Mutating an antibody against the sulfur carrier subunit of molybdopterin synthase

The target was the molybdopterin synthase sulfur carrier subunit from Gammaproteobacteria, a small protein that delivers sulfur during molybdenum cofactor synthesis. The site spanned a helical surface, the neighbouring loops and strands, and the C-terminal tail.

Target sequence: MTVAAVQVNVLFFASIREAVGVDRIQVAIKGEHNDIAAVIDKLCQQNPCWAVVIKSRKVLAALNQEMAHFDSTVSDGDEIALFPPVTGG

Starting antibody Fv: VH: EVQLLESGGGLVQPGGSLRLSCAASGFISSGADLSWVRQAPGKGLEWVSAIDGNDGTTYYADSVKGRFTISRDNSKNTLYLQMNSLRAEDTAVYYCAKILIGGQIFEFWGQGTLVTVSS VL: DIVMTQSPDSLAVSLGERATINCKSSQSLLEDEDEPDDLAWYQQKPGQPPKLLIYWASYQSSGVPDRFSGSGSGTDFTLTISSLQAEDVAVYYCQQDAQLPPTFGQGTKVEIK

Predicted starting complex, target first:
């Protein structure tokens, strides 16, 4: 009953944007643990064609323009950027 | 917080069967890729099986193909491993793991459940 | 299958000193020029499940102390603990994710000298 629903914007960059074919999508999640991983899981569930593309790539995330880990908590109105890692890491 | 809790382990005779369960919380398992990894007592890690969260495709190590079946029940947020025709070499702690996006790297692990196959 | 071989099998290091663990793969894990290698490192303390430390050869997992770093490419990879702490006593495993089945090294036990 007290689990809040959140809406987040997911932005796609570089080769991920090219493969997905759109710049952004809004994702709604309602769960006990609202993190970037949960948003991506929901995104992939709703968009099976995108799931194949995203899961075949190495993906990094930023939360509100700062690098983040997939277990970073998201809040309503947050922006998540998905982009490929640089080589030579 | 992502949590994975295995159950269903125990002592079983060779040729017997067990079903392992992994109760998942802190994420929506219907989109996540999940895996079983095992560790024989005093030994290293061996991948066993995985299931794709999107299309339900299943994958198995050669050592368990035809004997083990991975499945999931999204309504219960639970992963299963049905183990048939058990052998002594299947004795291990079995871990449930959540896979990092883009492969078979195991981001989160459960505490494990021990399966002992012995006469 | 890709065979992962770690060296040494065990290692004793004084507190505050550097510990270095090597991992070799039987085949190159090198991805395309624009992608990192498919190599992970795990820490396993006695009685606990493994914990992901490093993924894609050099990326730290969430909550991992800065003293842990990964390096290398192709077939030769290294995990470095820059200043060993008492809580770092564990077995460390490398793991490739370049092809199925994913395979692990045999493990390296790190102890306090």
């Amino acid at each position: 009953m007290t689990v809040a629903a959140v809406q987040v914007n997911v932005l796609f960059f570089a080769s991920i944007r090219e493969a997905v074919g759109v710049d952004r999508i809004q994702v709604a999640i309602k769960g006990e643990h609202n993190d970037i991983a949960a948003v991506i899981d929901k995104l992939c569930q709703q968009n099976p064609c995108w799931a194949v593309v995203i899961k075949s790539r190495k993906v990094l995330a930023a939360l509100n323009q700062e690098m983040a880990h997939f277990d970073s908590t998201v809040s309503d109105g947050d922006e998540i950027a998905l982009f490929p890692p640089v080589t030579g890491g | 917080e992502v949590q994975l809790l295995e159950s269903g382990g125990g002592l079983v005779q060779p040729g017997g069967s067990l079903r392992l369960s992994c109760a998942a919380s802190g994420f929506i398992s219907s989109g996540a890729d999940l895996s079983w990894v095992r560790q024989a007592p005093g030994k290293g890690l061996e991948w066993v099986s995985a299931i794709d969260g999107n299309d339900g495709t299943t994958y198995y190590a050669d050592s368990v193909k035809g004997r083990f079946t991975i499945s999931r029940d999204n309504s219960k947020n639970t992963l299963y491993l049905q183990m048939n025709s058990l052998r002594a070499e299947d004795t291990a702690v079995y871990y449930c793991a959540k896979i990092l996006i883009g492969g078979q790297i195991f981001e989160f692990w459960g505490q494990g459940t021990l399966v002992t196959v012995s006469s | 299958d890709i065979v992962m071989t770690q060296s040494p099998d065990s290692l004793a290091v004084s507190l505050g000193e550097r510990a270095t663990i090597n991992c070799k793969s039987s085949q190159s894990l090198l991805e395309d020029e624009d992608e990192p290698d498919d190599l992970a490192w795990y820490q396993q303390k006695p009685g606990q499940p493994p914990k992901l430390l490093i993924y894609w050869a050099s990326y730290q997992s969430s909550g991992v102390p800065d003293r842990f770093s990964g390096s290398g490419s192709g077939t030769d990879f290294t995990l470095t603990i820059s200043s060993l702490q008492a809580e770092d006593v564990a077995v460390y495993y490398c793991q490739q994710d370049a092809q199925l089945p994913p395979t692990f090294g045999q493990g390296t036990k790190v102890e306090i000298k």

Residues are numbered sequentially along each chain. The structures and the verdicts on binding all came from computation, and no affinity was measured. Each mutant was built on and compared with the incumbent, the best design up to that point, and only a winner's mutations were carried forward.

1. Heavy-chain Asn54Gly + Gly102Ser with light-chain Pro36Ala was predicted to bind worse. Heavy-chain Asn54 had hydrogen-bonded to the target's Lys55 and Cys44 backbone, while light-chain Pro36 had rested against target Lys58 and Pro85. Trimming both side chains may have removed support in CDR-H2 and CDR-L1 at once, but the mutant could not be placed reliably, so its contacts were unknown.

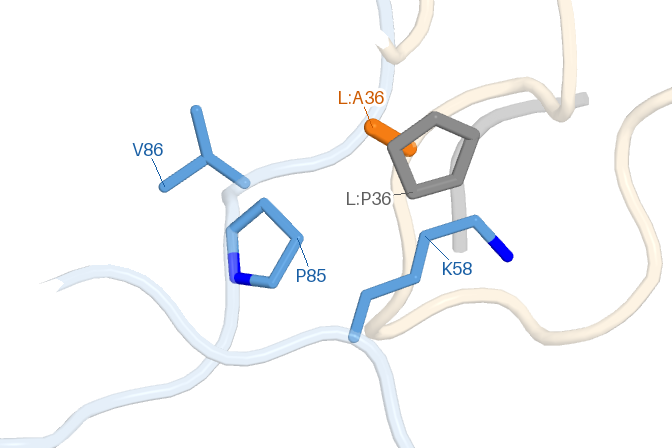
Light-chain Pro36Ala is shown by target Lys58, Pro85 and Val86, with the old side chain gray, the new one orange and the target's residues blue. Here and below, any dashes link polar atoms that lie close in one sampled model; the description keeps to bonds found in a majority of the models.

2. With light-chain Glu35Tyr + Tyr55Met + Ser61His + Ser62Leu, predicted affinity decreased. Light-chain Glu35 had formed a salt bridge with target Lys58, and light-chain Ser62 a hydrogen bond with target Asp71. Tyrosine lacks the charge for the first and leucine the hydroxyl for the second, a plausible explanation, although the binding geometry was again uncertain.

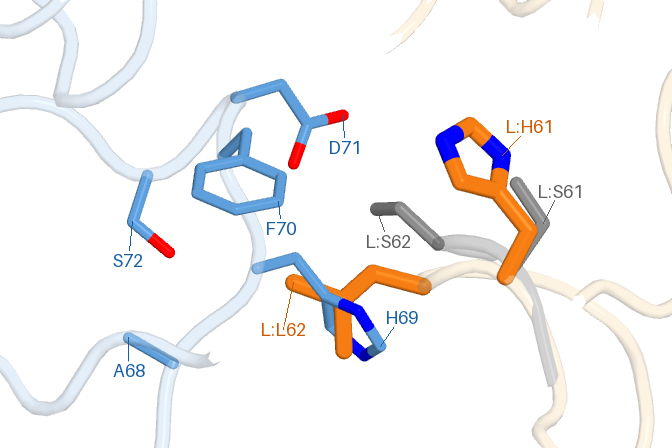
Light-chain Ser61His + Ser62Leu are laid onto the earlier pose near target His69, Phe70 and Asp71.

3. Light-chain Tyr55Leu + Tyr59Lys weakened the modelled interaction. Light-chain Tyr55 had only grazed target Leu60, but Tyr59 had covered target Leu60 and Pro85 and hydrogen-bonded to the Val86 backbone. No dependable arrangement emerged, though lysine was probably a poor substitute for a ring on that nonpolar patch.

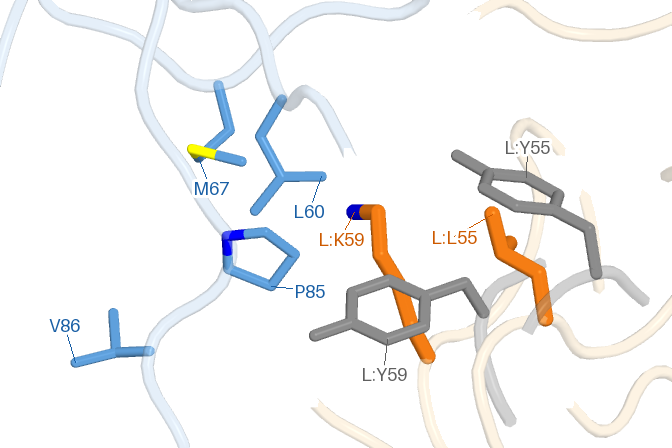
Light-chain Tyr55Leu + Tyr59Lys appear with target Leu60, Met67, Pro85 and Val86.

4. Heavy-chain Gly26Ser + Ile101Phe increased predicted affinity and became the incumbent. In CDR-H3, Ile101 had touched target Ile40, whereas phenylalanine also reached Ile54, Lys55 and Val59. The larger ring seemed to fill a mostly hydrophobic recess, making it the likelier contributor, since heavy-chain position 26 stayed peripheral. Nearby, heavy-chain Phe27 and Ser29 gained contacts with target His33 and Asp41, respectively.

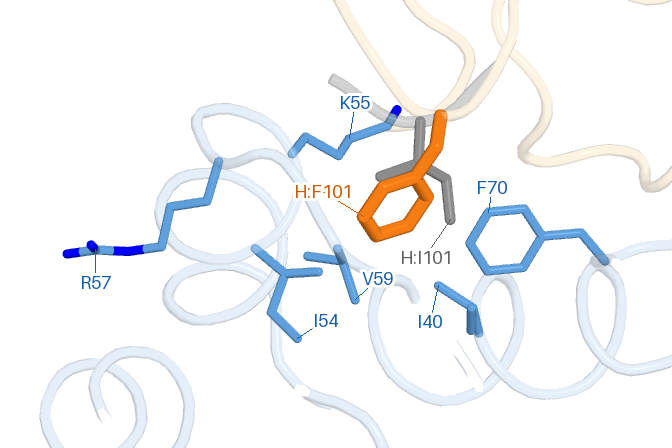
Heavy-chain Ile101Phe is shown among target Ile40, Ile54, Lys55, Val59 and Phe70.

5. Heavy-chain Ser29Asn + Ser30Asp + Gly102Ser + Glu107Met was predicted to stabilize the complex, and all four mutations were kept. In CDR-H1, Asn29 gave up serine's hydrogen bond to target Asp41, while Asp30 traded a hydrogen bond to target Gln45 for a salt bridge with Lys42. In CDR-H3, Ser102 leaned on target Lys55, and Met107 reached target Phe70 where glutamate had made no lasting contact. Heavy-chain Lys98 also paired with target Asp41. Charge pairing and nonpolar contact could both have helped, but their shares could not be separated.

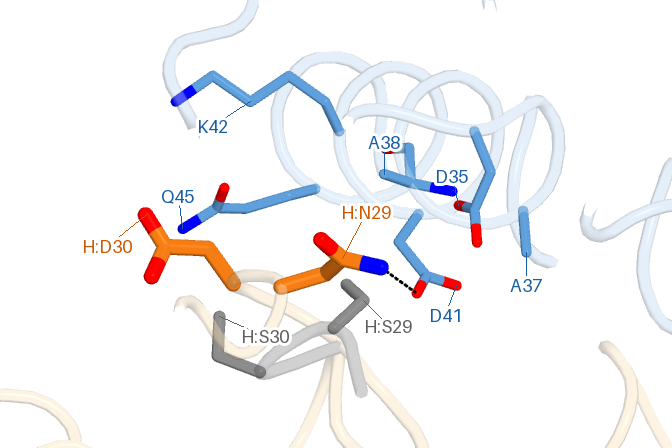
Heavy-chain Ser29Asn + Ser30Asp are drawn with target Ala38, Asp41, Lys42 and Gln45.

6. The modelled interaction got weaker with heavy-chain Phe27Ser + Ser102Asp. The new serine hydrogen-bonded to target Gln45, and the aspartate made a backbone hydrogen bond with target Lys55, but the antibody shifted. Heavy-chain Asp33 and Asp52 lost their salt bridges to that lysine, and heavy-chain Asp30 ended up beside the like-charged target Asp41. These costs apparently outweighed the new bonds.

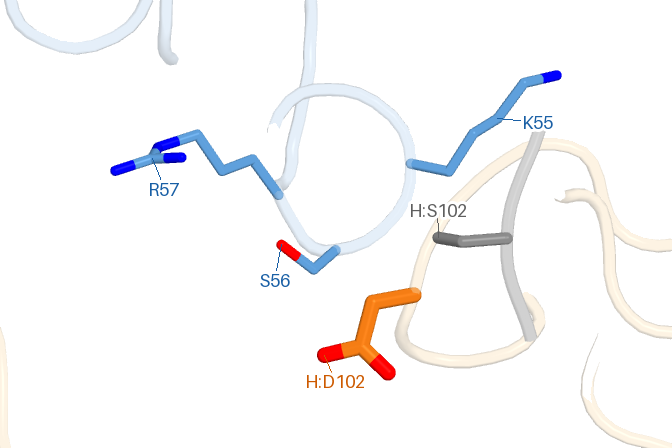
Heavy-chain Ser102Asp is shown beside target Lys55, Ser56 and Arg57.

7. Predicted affinity decreased for heavy-chain Lys98His with light-chain Asp34Asn + Gln60Phe. Histidine, shorter and mostly uncharged, did not preserve the salt bridge from heavy-chain Lys98 to target Asp41. Light-chain position 34 lost its backbone hydrogen bond to target Thr87, and position 60 remained marginal. Heavy-chain Asp52 also let go of target Lys55, so lost charge pairing was a reasonable suspect.

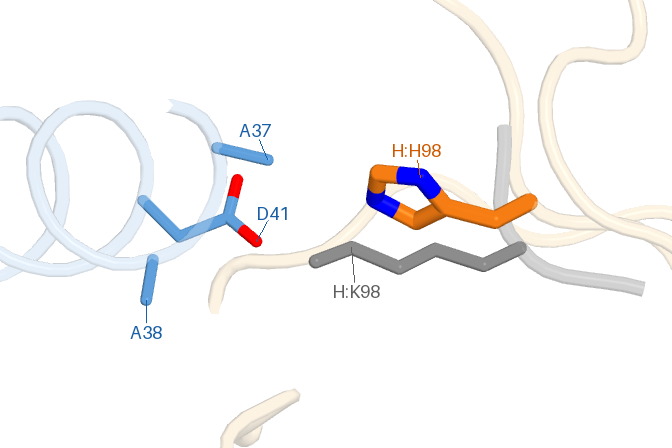
Heavy-chain Lys98His appears with target Ala37, Ala38 and Asp41.

8. Heavy-chain Asp52Ser + Phe101Arg with light-chain Glu35Arg + Pro36Ile was predicted to destabilize the complex. Heavy-chain Arg101 hydrogen-bonded to the target backbone from Lys55 to Arg57, but abandoned the phenylalanine's contacts with Ile40 and Phe70. The salt bridges from heavy-chain Asp52 to target Lys55 and from light-chain Glu35 to target Lys58 disappeared, while light-chain Ile36 kept proline's packing without its backbone hydrogen bond. Replacing acids and a ring with neutral or positive groups probably suited this basic stretch poorly.

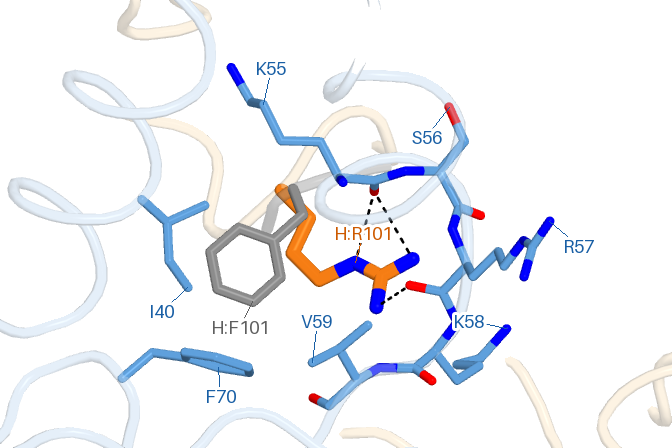
Heavy-chain Phe101Arg is drawn with target Ile40, Lys55, Ser56, Arg57 and Phe70.

9. Heavy-chain Ser26Gly with light-chain Ser58Phe was predicted to bind better and took over as incumbent. Light-chain Ser58 had lacked a stable partner, whereas phenylalanine lay against Gly88 in the target's tail, where the absence of a side chain can let a ring approach the backbone. The return to glycine came with new CDR-H1 contacts: Phe27 met target Asn34 and Asp35, and Asn29 hydrogen-bonded to the target's Ala38 backbone. Either end of the interface could have supplied the gain.

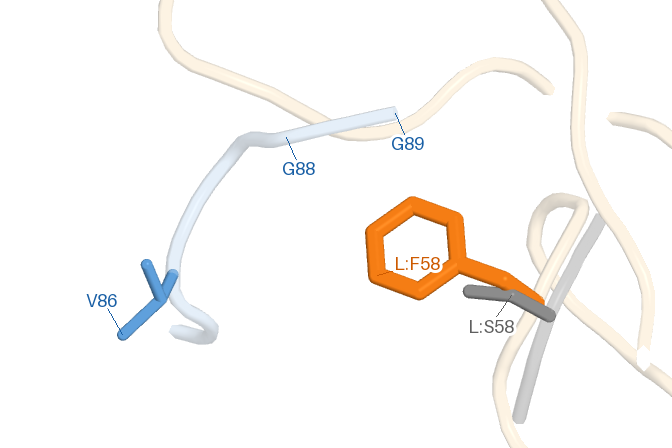
Light-chain Ser58Phe is shown near target Val86, Gly88 and Gly89.

10. Heavy-chain Gly26Lys + Asn29Tyr + Asn54Arg with light-chain Phe58Ser decreased predicted affinity. Heavy-chain Tyr29 lost the hydrogen bond to target Ala38, and Phe27 left the target's His33 to Asp35 loop. Heavy-chain Arg54 touched target Ala51 instead of bonding to Cys44 and Lys55, and the light chain's contact with target Gly88 vanished. Larger side chains may have fitted these heavy-chain loops badly, but the losses were too widespread to blame one mutation.

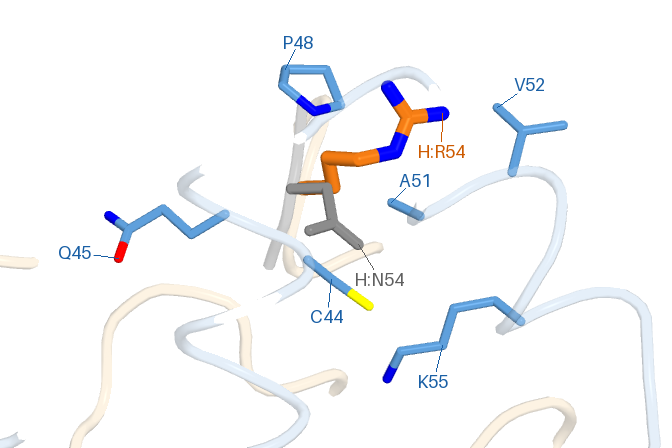
Heavy-chain Asn54Arg appears with target Cys44, Gln45, Ala51 and Lys55.

11. The modelled interaction got stronger with heavy-chain Asn54Ser + Phe108His and light-chain Asp38Asn, which were all retained. Heavy-chain Ser54 kept the hydrogen bond to target Lys55 but not the one to Cys44, and His108 lost phenylalanine's contact with target Asp71. Light-chain Asn38 held target Lys58 by a hydrogen bond in place of a salt bridge. These changes were mostly losses and did not explain the improvement.

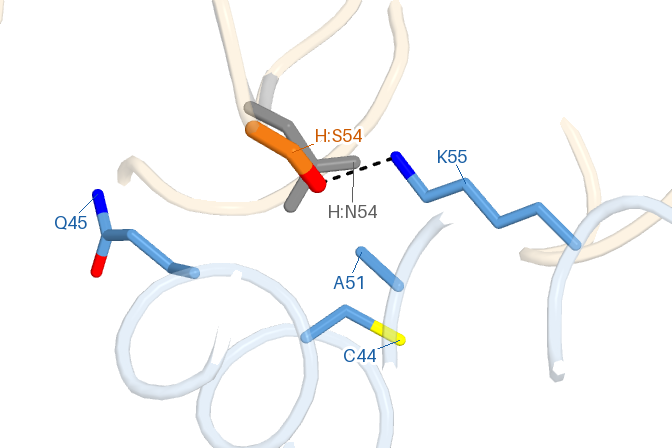
Heavy-chain Asn54Ser is drawn with target Cys44, Gln45, Ala51 and Lys55.

12. Heavy-chain Gln104Lys with light-chain Ala98Leu + Pro102Leu increased predicted affinity, giving a new incumbent. None of these CDR-H3 and CDR-L3 positions engaged the target consistently, before or after. However, heavy-chain Phe101 gained target Ala37, heavy-chain Ser102 hydrogen-bonded to the target's Val59 backbone, and light-chain Glu35 swapped its salt bridge with target Lys58 for a bond to that residue's backbone. The benefit was presumably indirect, perhaps through how the loops sat.

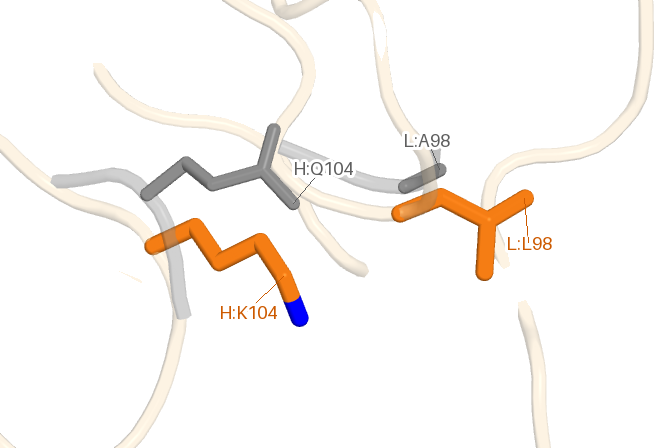
Heavy-chain Gln104Lys and light-chain Ala98Leu are shown, with no target residue close enough to draw.

13. Heavy-chain Gly26Asp + Gly31Pro + Asp33Tyr was predicted to bind far worse. Tyrosine found nothing to replace the salt bridge from heavy-chain Asp33 to target Lys55. Heavy-chain Phe27 also left its target loop, and Asp30 came close to the negative charge of target Asp41. Replacing two glycines may have distorted CDR-H1, compounding the lost charge pair.

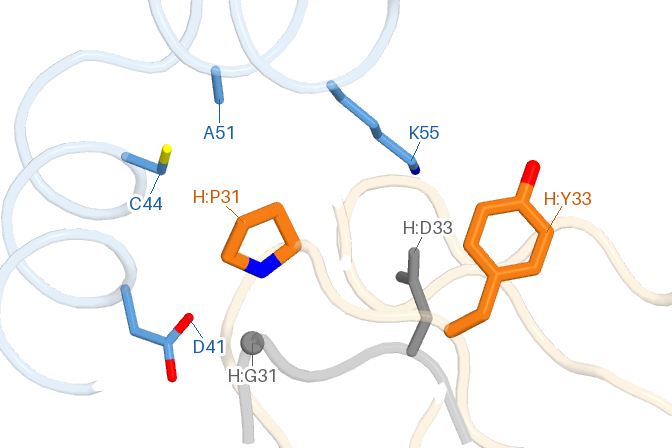
Heavy-chain Gly31Pro + Asp33Tyr are shown near target Asp41, Cys44 and Lys55, with the old binder laid onto the new pose.

14. With heavy-chain Asn29Ser + Asp30Ser + Ser54Gly, predicted affinity decreased sharply. Heavy-chain position 29 lost target Ala38 and Lys42, position 30 kept a hydrogen bond to target Gln45 but no salt bridge to Lys42, and Gly54 had no hydroxyl for target Lys55. Heavy-chain Phe27 again came away, although it was not mutated, suggesting that its placement depended on the neighbouring polar contacts.

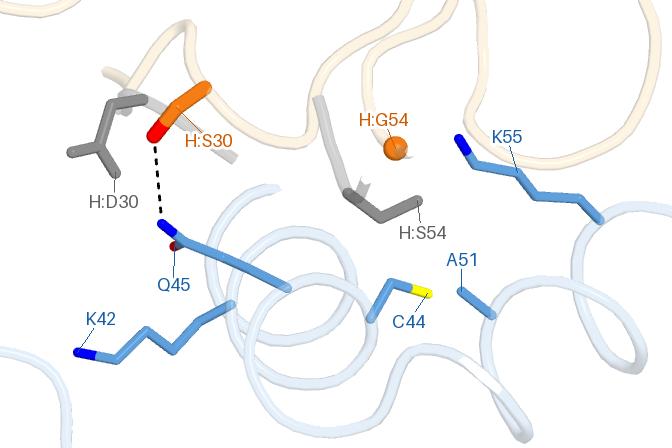
Heavy-chain Asp30Ser + Ser54Gly appear with target Lys42, Cys44, Gln45 and Lys55.

15. Heavy-chain Phe27Tyr + Leu100Val + Phe101Lys + Gly103Ile was predicted to destabilize the complex severely. Heavy-chain Phe101 had sat among target Ala37, Ile40, Ile54, Val59 and Phe70, with Leu100 also against Phe70. Putting a charge into that nonpolar recess was the most obvious liability, consistent with the earlier arginine mutant, but there was no trustworthy pose in which to check it.

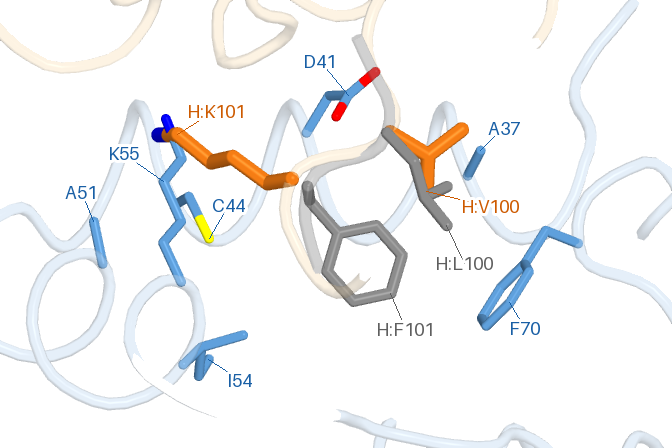
Heavy-chain Leu100Val + Phe101Lys are laid onto the earlier pose near target Ala37, Ile54, Lys55 and Phe70.

16. Heavy-chain Asp33Ser with light-chain Glu35Asp + Tyr55Ser weakened the modelled interaction. Heavy-chain Ser33 could not maintain the salt bridge to target Lys55, the shorter light-chain Asp35 only brushed target Lys58, and light-chain Ser55 lost the tyrosine's contact with target Phe70. A new salt bridge from light-chain Glu31 to target Lys58 apparently did not compensate for the shortened side chains.

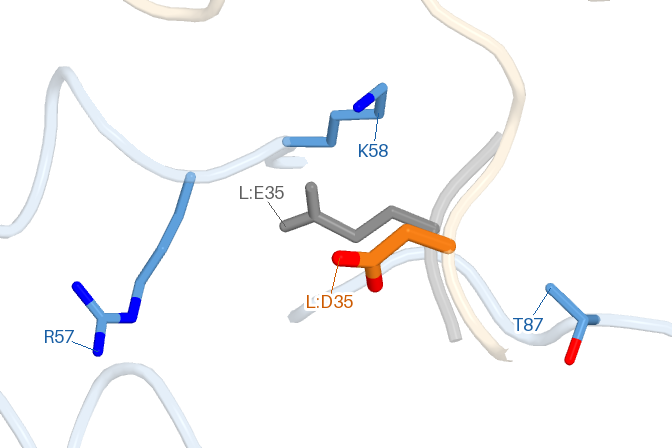
Light-chain Glu35Asp is drawn with target Arg57, Lys58 and Thr87.

17. Predicted affinity decreased greatly for heavy-chain Phe27Lys + Asn29His + Gly31Glu + Asp52Lys. Heavy-chain Lys27 kept only a faint contact with target His33, and Lys52 lost the salt bridge to target Lys55. Heavy-chain Glu31 paired with that lysine instead, but crowded the like-charged target Asp41, to which heavy-chain His29 now hydrogen-bonded. Heavy-chain Asp30 lost its bonds to target Lys42 and Gln45, so the new pairings seemed to come at the expense of the established CDR-H1 arrangement.

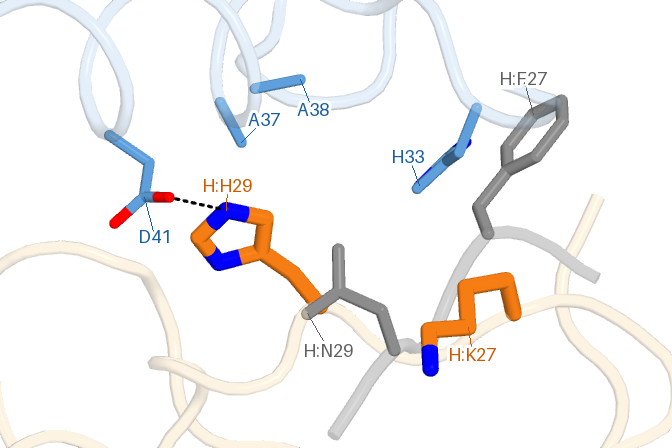
Heavy-chain Phe27Lys + Asn29His are shown near target His33, Ala38 and Asp41, with the old binder laid onto the new pose.

The best design overall was mutant 12, which had a confidently modelled interface and was predicted to bind far better than the start. It carried heavy-chain Ser29Asn + Ser30Asp + Asn54Ser + Ile101Phe + Gly102Ser + Gln104Lys + Glu107Met + Phe108His and light-chain Asp38Asn + Ser58Phe + Ala98Leu + Pro102Leu.

Final sequence: VH: EVQLLESGGGLVQPGGSLRLSCAASGFINDGADLSWVRQAPGKGLEWVSAIDGSDGTTYYADSVKGRFTISRDNSKNTLYLQMNSLRAEDTAVYYCAKILFSGKIFMHWGQGTLVTVSS VL: DIVMTQSPDSLAVSLGERATINCKSSQSLLEDEDEPDNLAWYQQKPGQPPKLLIYWAFYQSSGVPDRFSGSGSGTDFTLTISSLQAEDVAVYYCQQDLQLPLTFGQGTKVEIK

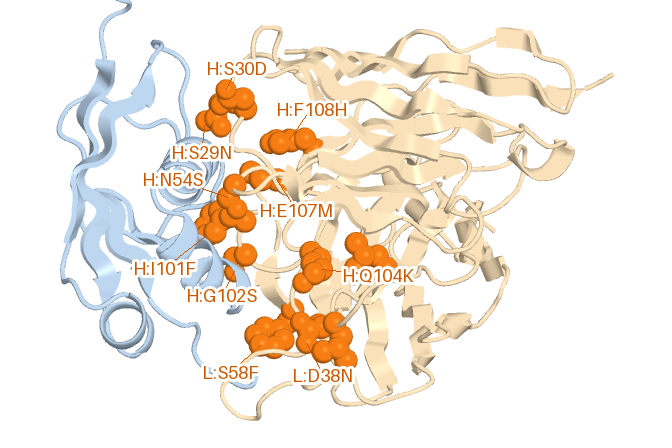
The whole final complex is shown with the target pale blue, the binder pale orange and the side chains that differ from the start as orange spheres.

Because mutations always came in groups, the preferences at single positions remained inferences. At the centre, the predictions favored a large hydrophobic ring at heavy-chain 101 in the recess around target Ile40, Ile54 and Val59, with heavy-chain Leu100 and Met107 against target Phe70. Around it they favored matched polar groups on the heavy chain: Asp33, Asp52 and a small hydrogen-bonding residue at 54 for target Lys55, Lys98 for target Asp41, and Asn29 and Asp30 for target Ala38, Lys42 and Gln45. Heavy-chain Phe27 suited the target's His33 loop. On the light chain they favored Glu35, Pro36 and Asn38 around target Lys58, aromatics at 55, 56, 58 and 59 over target Phe70, Leu60 and the tail, and Ser62 beside target Asp71. They disfavored a positive charge at heavy-chain 101, removing the acids that served target Lys55, bringing an acid close to target Asp41, and CDR-H1 changes that dislodged heavy-chain Phe27.